Side-chain substitutions in a nanobody against an excinuclease domain protein

The target is the excinuclease ABC C subunit domain protein from Cyanobacteriota.

Target sequence: MPTNDSDLQIQARRILDAIAFIPFEQCQPLTRGFETIPARPGIYAIRHRTDGLLYIGKTKSLRGRFSGGHKAFLWAWLDKYSAEDIRIAVQTISHWQNPALLLELEAIILRATEPPYNVQIPTEM

Starting nanobody, numbered sequentially along the chain: QLQLVESGGGLVQAGGSMRLSCAASRNDGAIVDGWHRQAPGKQRELVAKIWFMFPLYADSVKGRFTISRDNTKNTVYLQMNSLKVEDTAVYYCAAKEKGFARNYWGQGTQVTVSS

Predicted structure:
């Protein structure tokens, strides 16, 4: 059955509450090996203590996404941010979610928030 | 560089209402995030944020404050009702330029709530 706009907005709000609106102190600190982050599919936000939301992404494995490094951490380093001021918030995704719905929700969230590190650099990447 | 101009502020009695506004002083490509406040001797705290249709409020202002946005004027408003002495602070609006992580802040506007 097709999802109407109010259903999409409610679901997008739940994701934002879990990754973008929770207090920074409740987000996961950067740890060696990222043991506190589940190795499950999900959506995540990279947050800065005072400058707020930096990046939103989705992945098949939340822990795996961060183990080999993440481009947003390089950008944070270039902006002179300290690792102690960067945290990660995650929301695991149910294994029966509709893939088309997930793409729609991601699009709504990215359009609404326009995280600075999600903006593609025009000449490279 | 992005410039934000707050207006509204001033003195009001407890229980009263006040409306703040924040507009870009020139053309920008920025996302206006919302409002923060800072009382003397305290850290700046988030009051309200709006991303497109998704408002967020601090627990201390829920049900009393309403944030809204006029995208055609690139202006954000904060309607503050049932004001309390605890709401006394300098109020700042915040925004980011596209592709930049650092917040831009307005100059701040004083809100003073007297009993």
């Amino acid at each position: 059955m097709p999802t109407n706009d109010s259903d999409l907005q409610i679901q997008a709000r739940r994701i934002l509450d879990a990754i973008a609106f929770i207090p920074f102190e409740q987000c996961q600190p950067l740890t060696r090996g990222f043991e506190t982050i589940p190795a499950r599919p999900g959506i995540y936000a990279i947050r800065h203590r005072t400058d707020g939301l930096l990046y939103i992404g989705k992945t098949k494995s939340l822990r795996g996404r961060f183990s080999g490094g993440h481009k947003a951490f390089l950008w944070a380093w270039l902006d002179k941010y300290s690792a102690e001021d960067i945290r990660i918030a995650v929301q695991t995704i149910s294994h029966w979610q509709n893939p088309a719905l997930l793409l729609e929700l991601e699009a709504i969230i990215l359009r609404a928030t326009e995280p600075p590190y999600n903006v593609q650099i025009p000449t490279e990447m | 560089q992005l410039q934000l101009v707050e207006s509204g502020g001033g003195l009001v009695q407890a229980g009263g209402s006040m409306r703040l506004s924040c507009a870009a002083s020139r053309n920008d490509g920025a996302i206006v995030d919302g409002w923060h406040r800072q009382a003397p001797g305290k850290q700046r705290e988030l009051v309200a944020k709006i991303w497109f249709m998704f408002p967020l409020y601090a627990d201390s202002v829920k049900g009393r404050f309403t944030i809204s946005r006029d995208n055609t004027k690139n202006t954000v408003y904060l309607q503050m009702n049932s004001l309390k002495v605890e709401d006394t602070a300098v109020y700042y609006c915040a925004a980011k330029e596209k592709g930049f992580a650092r917040n831009y802040w307005g100059q701040g506007t004083q809100v003073t709530v007297s009993s």

All structures and binding outcomes here are computed predictions, so experiments might show something different.

1. The first mutant combines I31N in CDR1 with M53K in CDR2, and set against the starting design, its predicted binding is far superior. Binder I31 only grazes target E114, and N31 has no steady partner. M53 rests against target Q9, which K53 hardly reaches. Elsewhere, target F21 trades binder W51 for L46 and K49, and binder L56 gains target L16. The benefit may come from this repacking or from placing polar groups at the rim, but neither substitution can take sole credit. Both are carried into the working design.

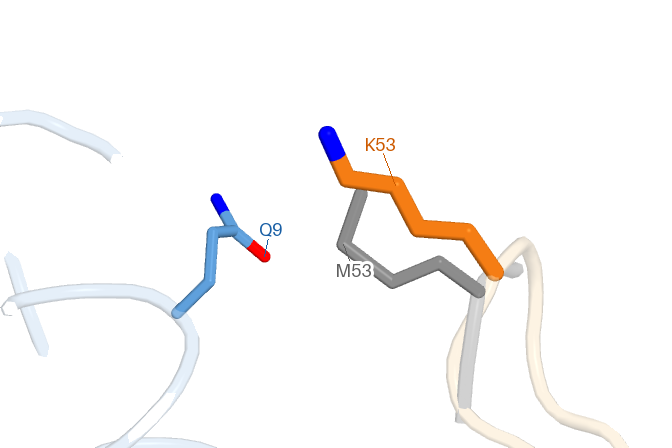
M53K beside target Q9, with the old side chain gray, the new one orange and target residues blue. In every panel, a dashed line is a polar contact in that particular model; a bond that most other predictions lack is treated as absent in the text.

2. The K53V mutant is built from the working design and is predicted to be the weaker binder. Valine, like lysine, only brushes target Q9. However, target F21 returns from binder L46 and K49 to W51, which loses target L16. A β-branched residue here may shift CDR2 and disturb its neighbours. The working design keeps K53.

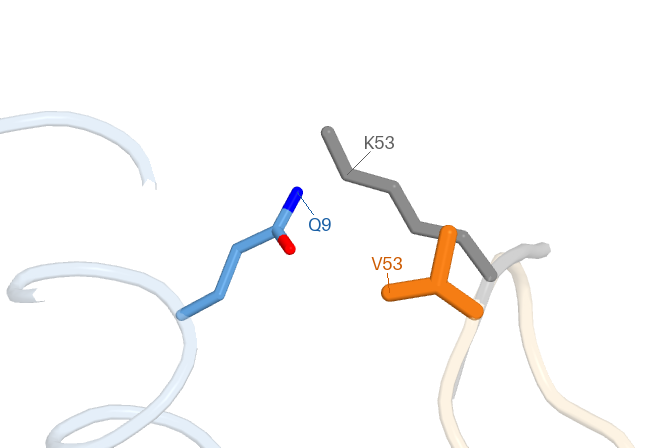
K53V in the binder, shown with target Q9.

3. With W51M in CDR2 and R102M in CDR3, binding is expected to fall sharply. Binder W51 ordinarily lies against target L16, A20, L53, A112 and T113, a largely nonpolar patch. Binder R102 hydrogen-bonds to the backbone of target D79 and leans on Y81. Methionine offers neither a broad ring nor a side-chain hydrogen-bond donor, so either substitution could be costly. The mutant cannot be placed reliably on the target and is set aside.

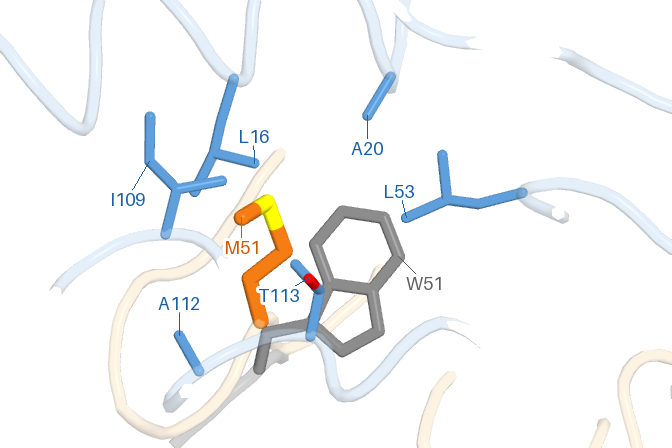
W51M laid onto the working design's pose, among target L16, A20, L53, I109, A112 and T113.

4. The D28S mutant is essentially no different from the working design in predicted binding. Neither side chain at this CDR1 position makes lasting contact with the target, which probably explains why removing the charge matters so little. Binder L56 loses its contact with target L16 at no evident cost. D28 stays.

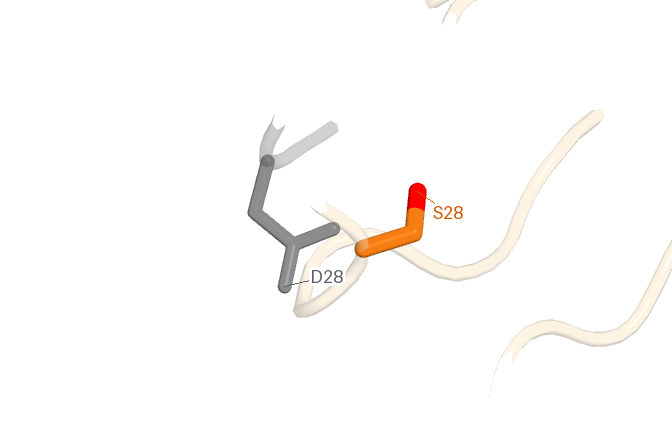
D28S in the binder, with no target residue near enough to draw.

5. Together, the CDR2 substitutions K49I and F52L greatly decrease the modelled affinity. Binder position 49 still lies against target F21, and position 52 against target A112. Binder R102 even adds contact with target D51 and a backbone hydrogen bond to Y81. The contacts therefore do not explain the loss, and this pair alone cannot tell us which substitution causes it. Neither is kept.

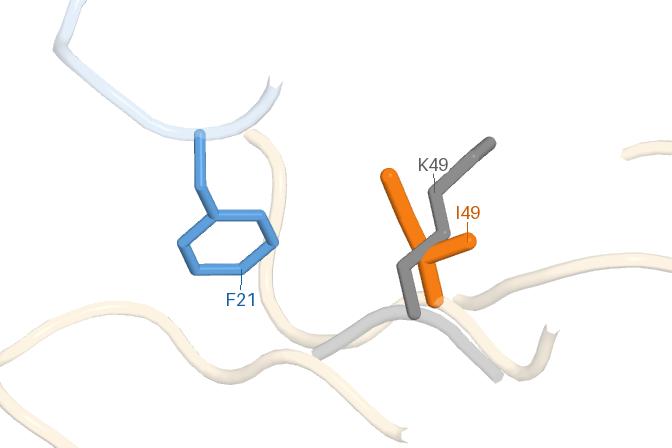
K49I in the binder, next to target F21.

6. Our reading of the prediction for R102G is a large loss in affinity. Glycine removes the whole side chain that reaches the backbone of target D79 and rests on Y81, and no dependable binding arrangement emerges. Because this substitution stands alone, it points directly to the importance of the arginine, although added flexibility in CDR3 may contribute. R102 is retained.

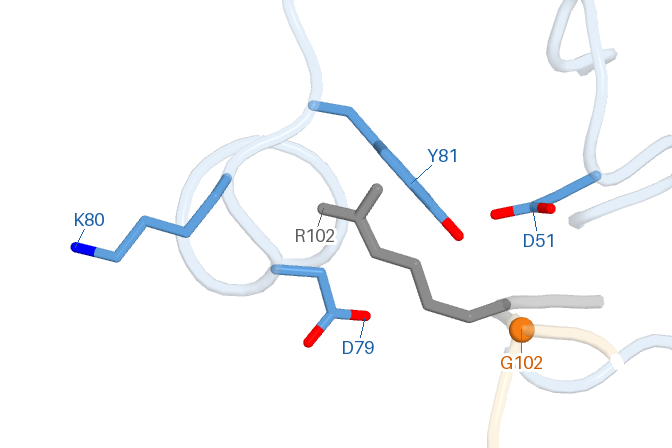
R102G with target D51, D79, K80 and Y81.

7. When W51L is set against the working design, its computed binding is far inferior. Leucine gives up the tryptophan's contacts with target L16, A20, L53, A112 and T113 and meets F21 instead. Binder L46 and K49 lose target F21, and binder L56 loses target L16. New contacts, from binder F54 to target F21 and binder R102 to target D51, do not compensate. Hydrophobicity alone seems insufficient for a patch this wide, and W51 stays.

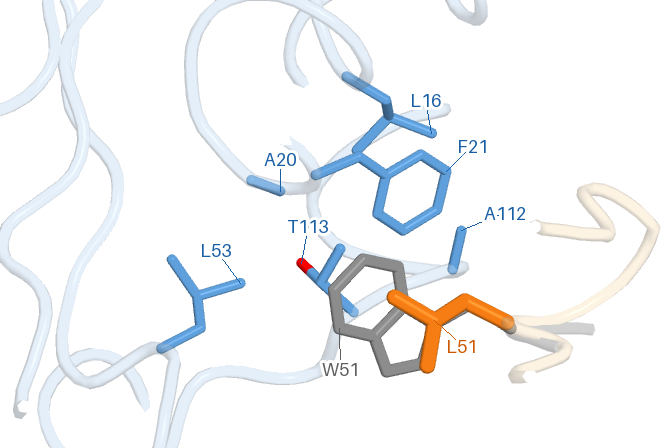
W51L among target L16, A20, F21, L53, A112 and T113.

8. Built from the working design, the P55A mutant is predicted to be the stronger binder. This CDR2 position makes a backbone hydrogen bond to target R13 with either residue, so the contacts offer no explanation. One possibility is that removing the proline ring lets the loop settle with less strain. A55 joins the working design.

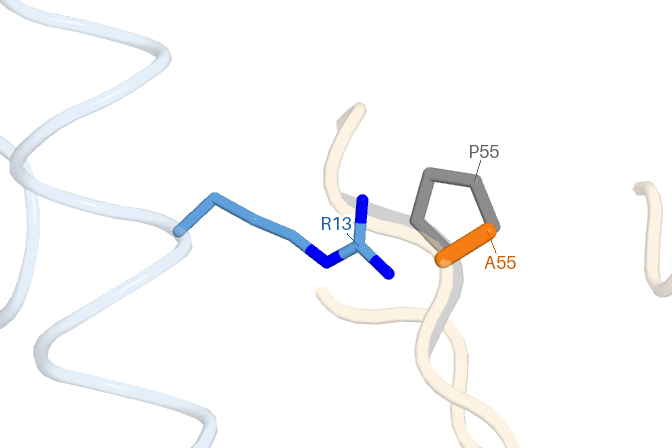
P55A in the binder, beside target R13.

9. Once K49A and R102P are introduced, binding is expected to drop steeply. Alanine shortens the binder side chain that meets target F21. Proline removes the group that engages target D79 and Y81, and it also restricts the CDR3 backbone. The mutant has no trustworthy position on the target, so we cannot inspect its contacts, though losing the arginine may be enough, as in mutant 6. Both substitutions are dropped.

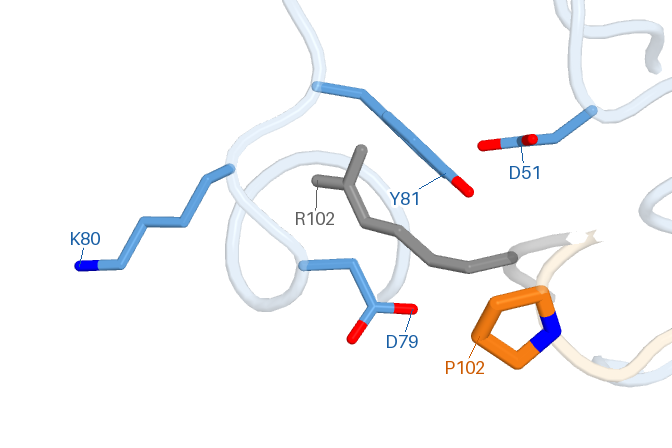
R102P laid onto the working design's pose, with target D51, D79, K80 and Y81.

10. The N31I mutant, which restores the starting residue, is about level with the working design in modelled binding. Neither asparagine nor isoleucine holds a steady target contact here. This indifference suggests that M53K supplies most of the gain in mutant 1, although the background now also includes A55. The working design keeps N31.

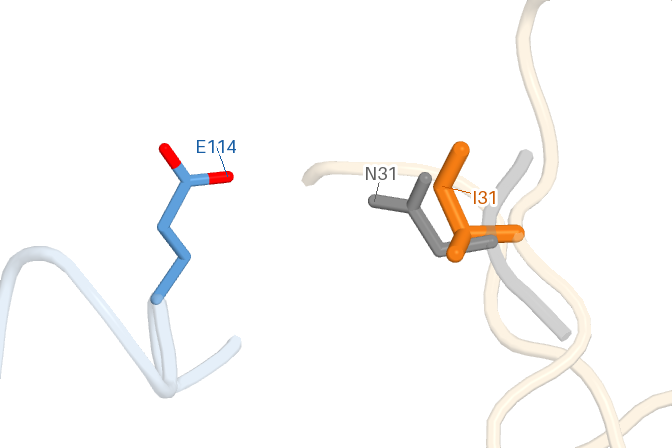
N31I in the binder, shown with target E114.

11. Within CDR2, F52G increases the predicted affinity. The phenylalanine lies against target A112, whereas glycine scarcely reaches it, so added contact cannot explain the gain. Glycine may allow a backbone turn that suits the loop between binder W51 and F54. Evidently a side chain can touch the target and still be dispensable. G52 is carried forward.

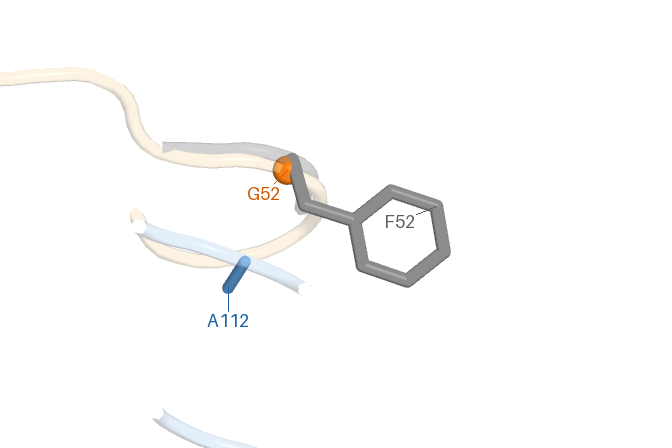
F52G in the binder, next to target A112.

12. For the CDR3 pair R102L and N103K, we read the prediction as a heavy loss in affinity. Binder N103 hydrogen-bonds to the backbone of target T50, and it both touches D51 and forms a backbone hydrogen bond with it. The longer lysine may not fit this close arrangement, while leucine cannot replace the arginine's bond to target D79. No reliable complex emerges, and the separate cost of N103K remains unknown. Neither substitution is adopted.

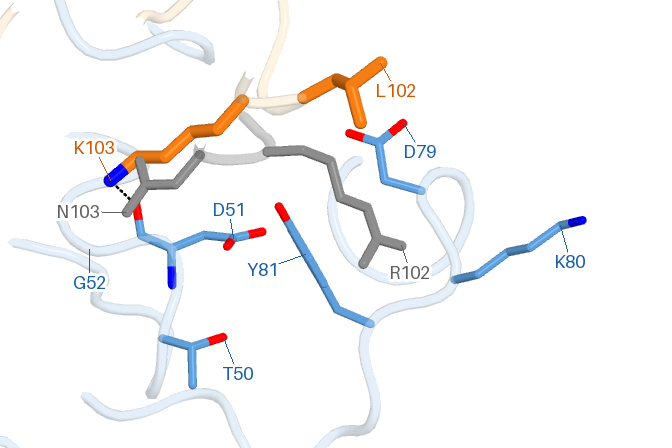
R102L and N103K with target T50, D51, G52, D79, K80 and Y81.

13. Compared with the working design, K49F shows far inferior computed binding. An aromatic ring beside target F21 looks reasonable, and both lysine and phenylalanine do touch that residue, so the contacts leave the result unexplained. The position may need lysine's charge or its long, flexible chain. That inference also fits the isoleucine and alanine mutants, although each carries a second substitution. K49 stays.

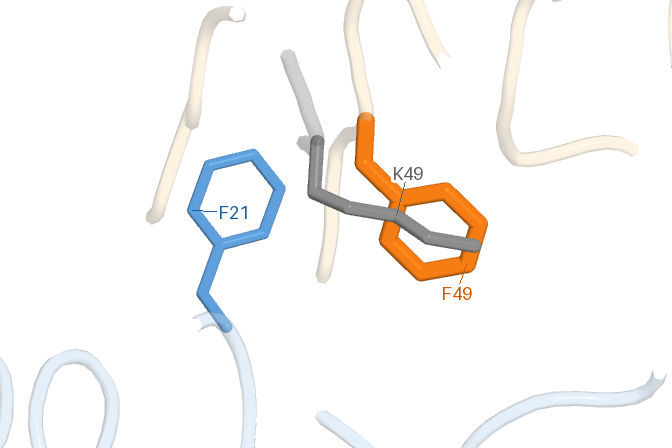
K49F in the binder, beside target F21.

14. R102G is now built into the working design that carries A55 and G52, and it is predicted to be much the weaker binder. This time the complex can be modelled. Glycine merely skims target D51 and Y81, and the hydrogen bond to the D79 backbone is gone. The improvements in CDR2 apparently do not make the arginine expendable, and it is kept.

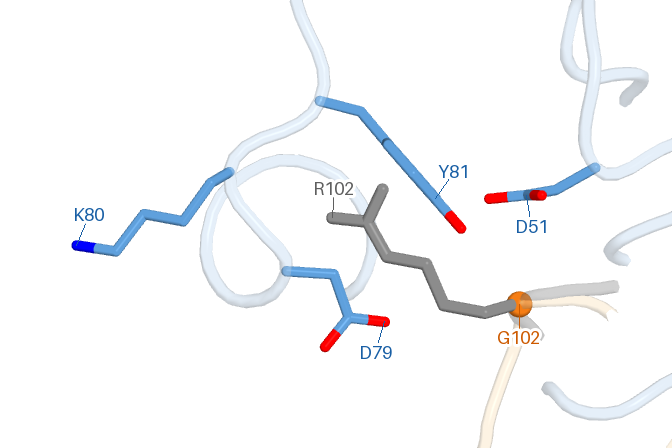
R102G near target D51, D79, K80 and Y81.

15. With W51L and R102G combined, binding is expected to decrease greatly. Binder L51 again leaves the tryptophan's patch for target F21, and G102 only grazes target D51 and Y81. Target F21 gains binder F54 but loses L46, while binder L56 parts from target L16 and D17. Each substitution is damaging alone, and nothing suggests that one rescues the other. The working design is unchanged.

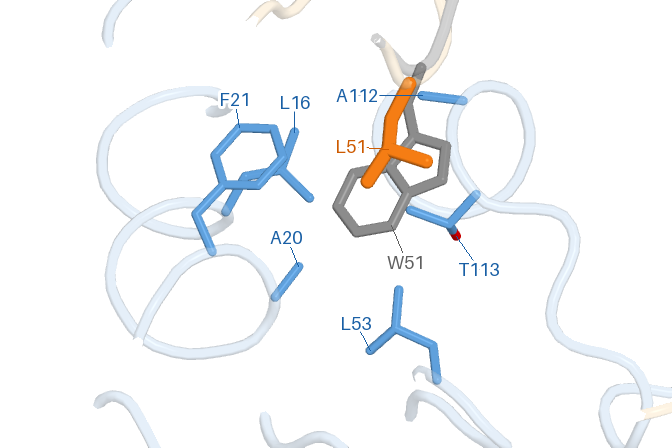
W51L shown with target L16, A20, F21, L53, A112 and T113.

16. The mutant carrying A101L and R102N in CDR3 is modelled as a far weaker binder than the working design. The small binder A101 nestles against target Y81, P116 and Y117, where leucine may be too bulky. Asparagine can donate hydrogen bonds but is probably too short to stand in for arginine at target D79. With no dependable placement of the mutant, both explanations remain tentative. Neither substitution is kept.

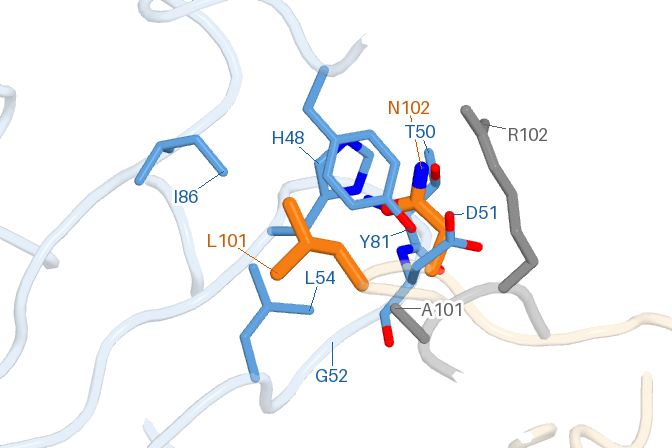
A101L and R102N laid onto the working design's pose, with target H48, T50, D51, G52, L54, Y81 and I86.

17. In CDR2, L56Q together with A58Y decreases the predicted affinity. Binder L56 spans target L16, D17 and F21, but glutamine keeps only F21. Binder A58 lightly touches that same ring, and tyrosine finds no steady partner. Binder W51 also exchanges target L16 for F21, binder L46 loses target F21, and binder F54 loses target Q9. Poorer packing along this target helix is a plausible cause, and the pair is set aside.

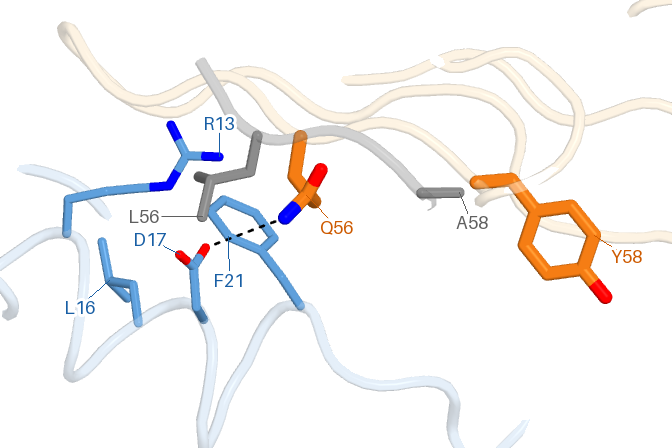
L56Q and A58Y with target R13, L16, D17 and F21.

18. Our reading of A58M is that it makes no real difference to predicted affinity. Methionine, like alanine, has only a glancing contact with target F21. The position seems to lie at the edge of the interface, where a longer side chain finds room but little to grip. A58 remains.

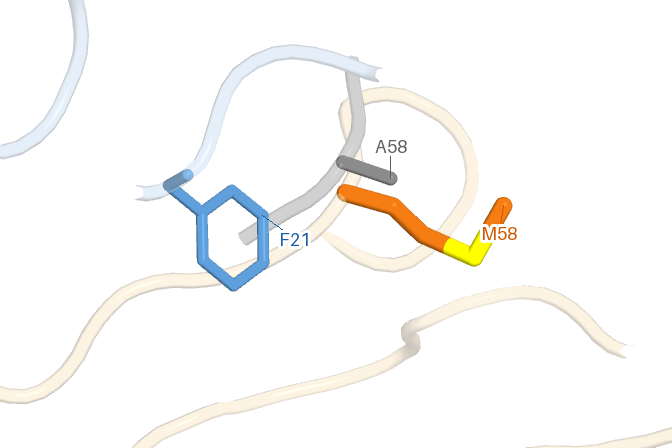
A58M in the binder, near target F21.

19. Set against the working design, L56Q alone gives inferior predicted binding. Glutamine again keeps target F21 while losing L16 and D17. Binder W51 and F54 pick up target F21, binder L46 loses it, and W51 loses target L16. This substitution could thus account for the decline in mutant 17 without A58Y, probably because a polar amide suits the surface between target L16 and F21 less well than leucine does. L56 is retained.

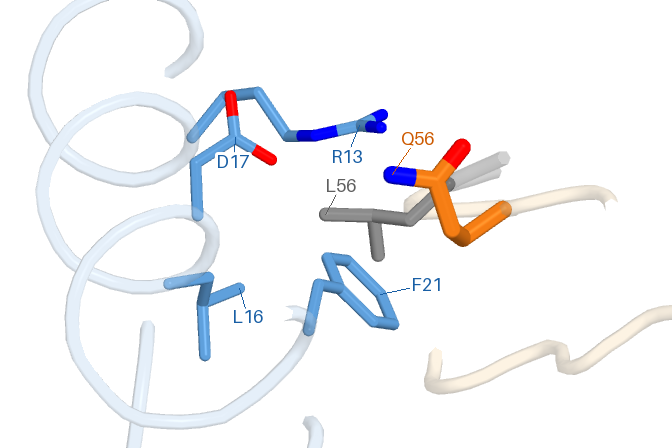
L56Q with target R13, L16, D17 and F21.

The best design overall is mutant 11, which carries I31N, F52G, M53K and P55A and is predicted to bind far better than the starting nanobody.

Final sequence: QLQLVESGGGLVQAGGSMRLSCAASRNDGANVDGWHRQAPGKQRELVAKIWGKFALYADSVKGRFTISRDNTKNTVYLQMNSLKVEDTAVYYCAAKEKGFARNYWGQGTQVTVSS

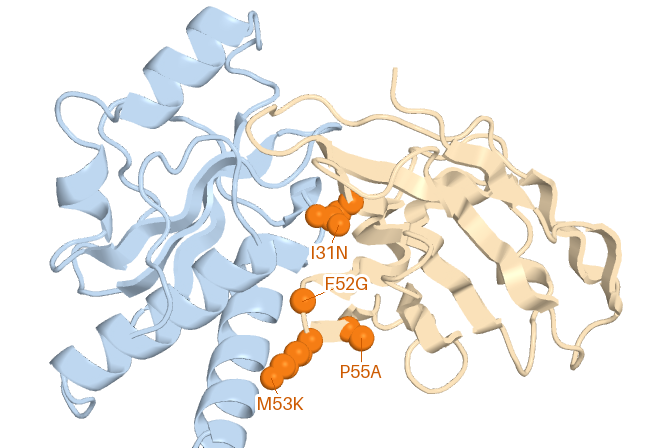
The whole final complex, with the target pale blue, the binder pale orange and the side chains that differ from the start as orange spheres.

Against this target, the predictions favor a binder that covers the nonpolar face of the helices with CDR2 and hydrogen-bonds to the nearby loops with CDR3. On the helical side, they favor the broad ring of binder W51 against target L16, A20, A112 and T113 and the adjoining L53. They also prefer a nonpolar leucine at binder position 56, and lysine at 49, which shares target F21 with framework L46. Binder F54 covers target Q9, A12, R13, L16, I108 and A112, although no mutant tests it.

On the loop side, the predictions strongly favor arginine at binder position 102, long enough to lie on target Y81 and bond to the backbone of D79. Binder K96 and N103 bond to the target backbone at D51 and T50, respectively, and the small binder A101 fits against target Y81, P116 and Y117. None of these three is varied alone, so their requirements are less certain.

The predicted gains come from beside the main CDR2 contacts, with glycine at binder position 52, alanine at 55 and, most likely, lysine at 53, perhaps through their effect on loop shape. Binder positions 28, 31 and 58 appear indifferent to the single substitutions tried. The changes to avoid, on these predictions, are shrinking W51, replacing R102, putting a hydrophobic residue at 49 or valine at 53, and making L56 polar.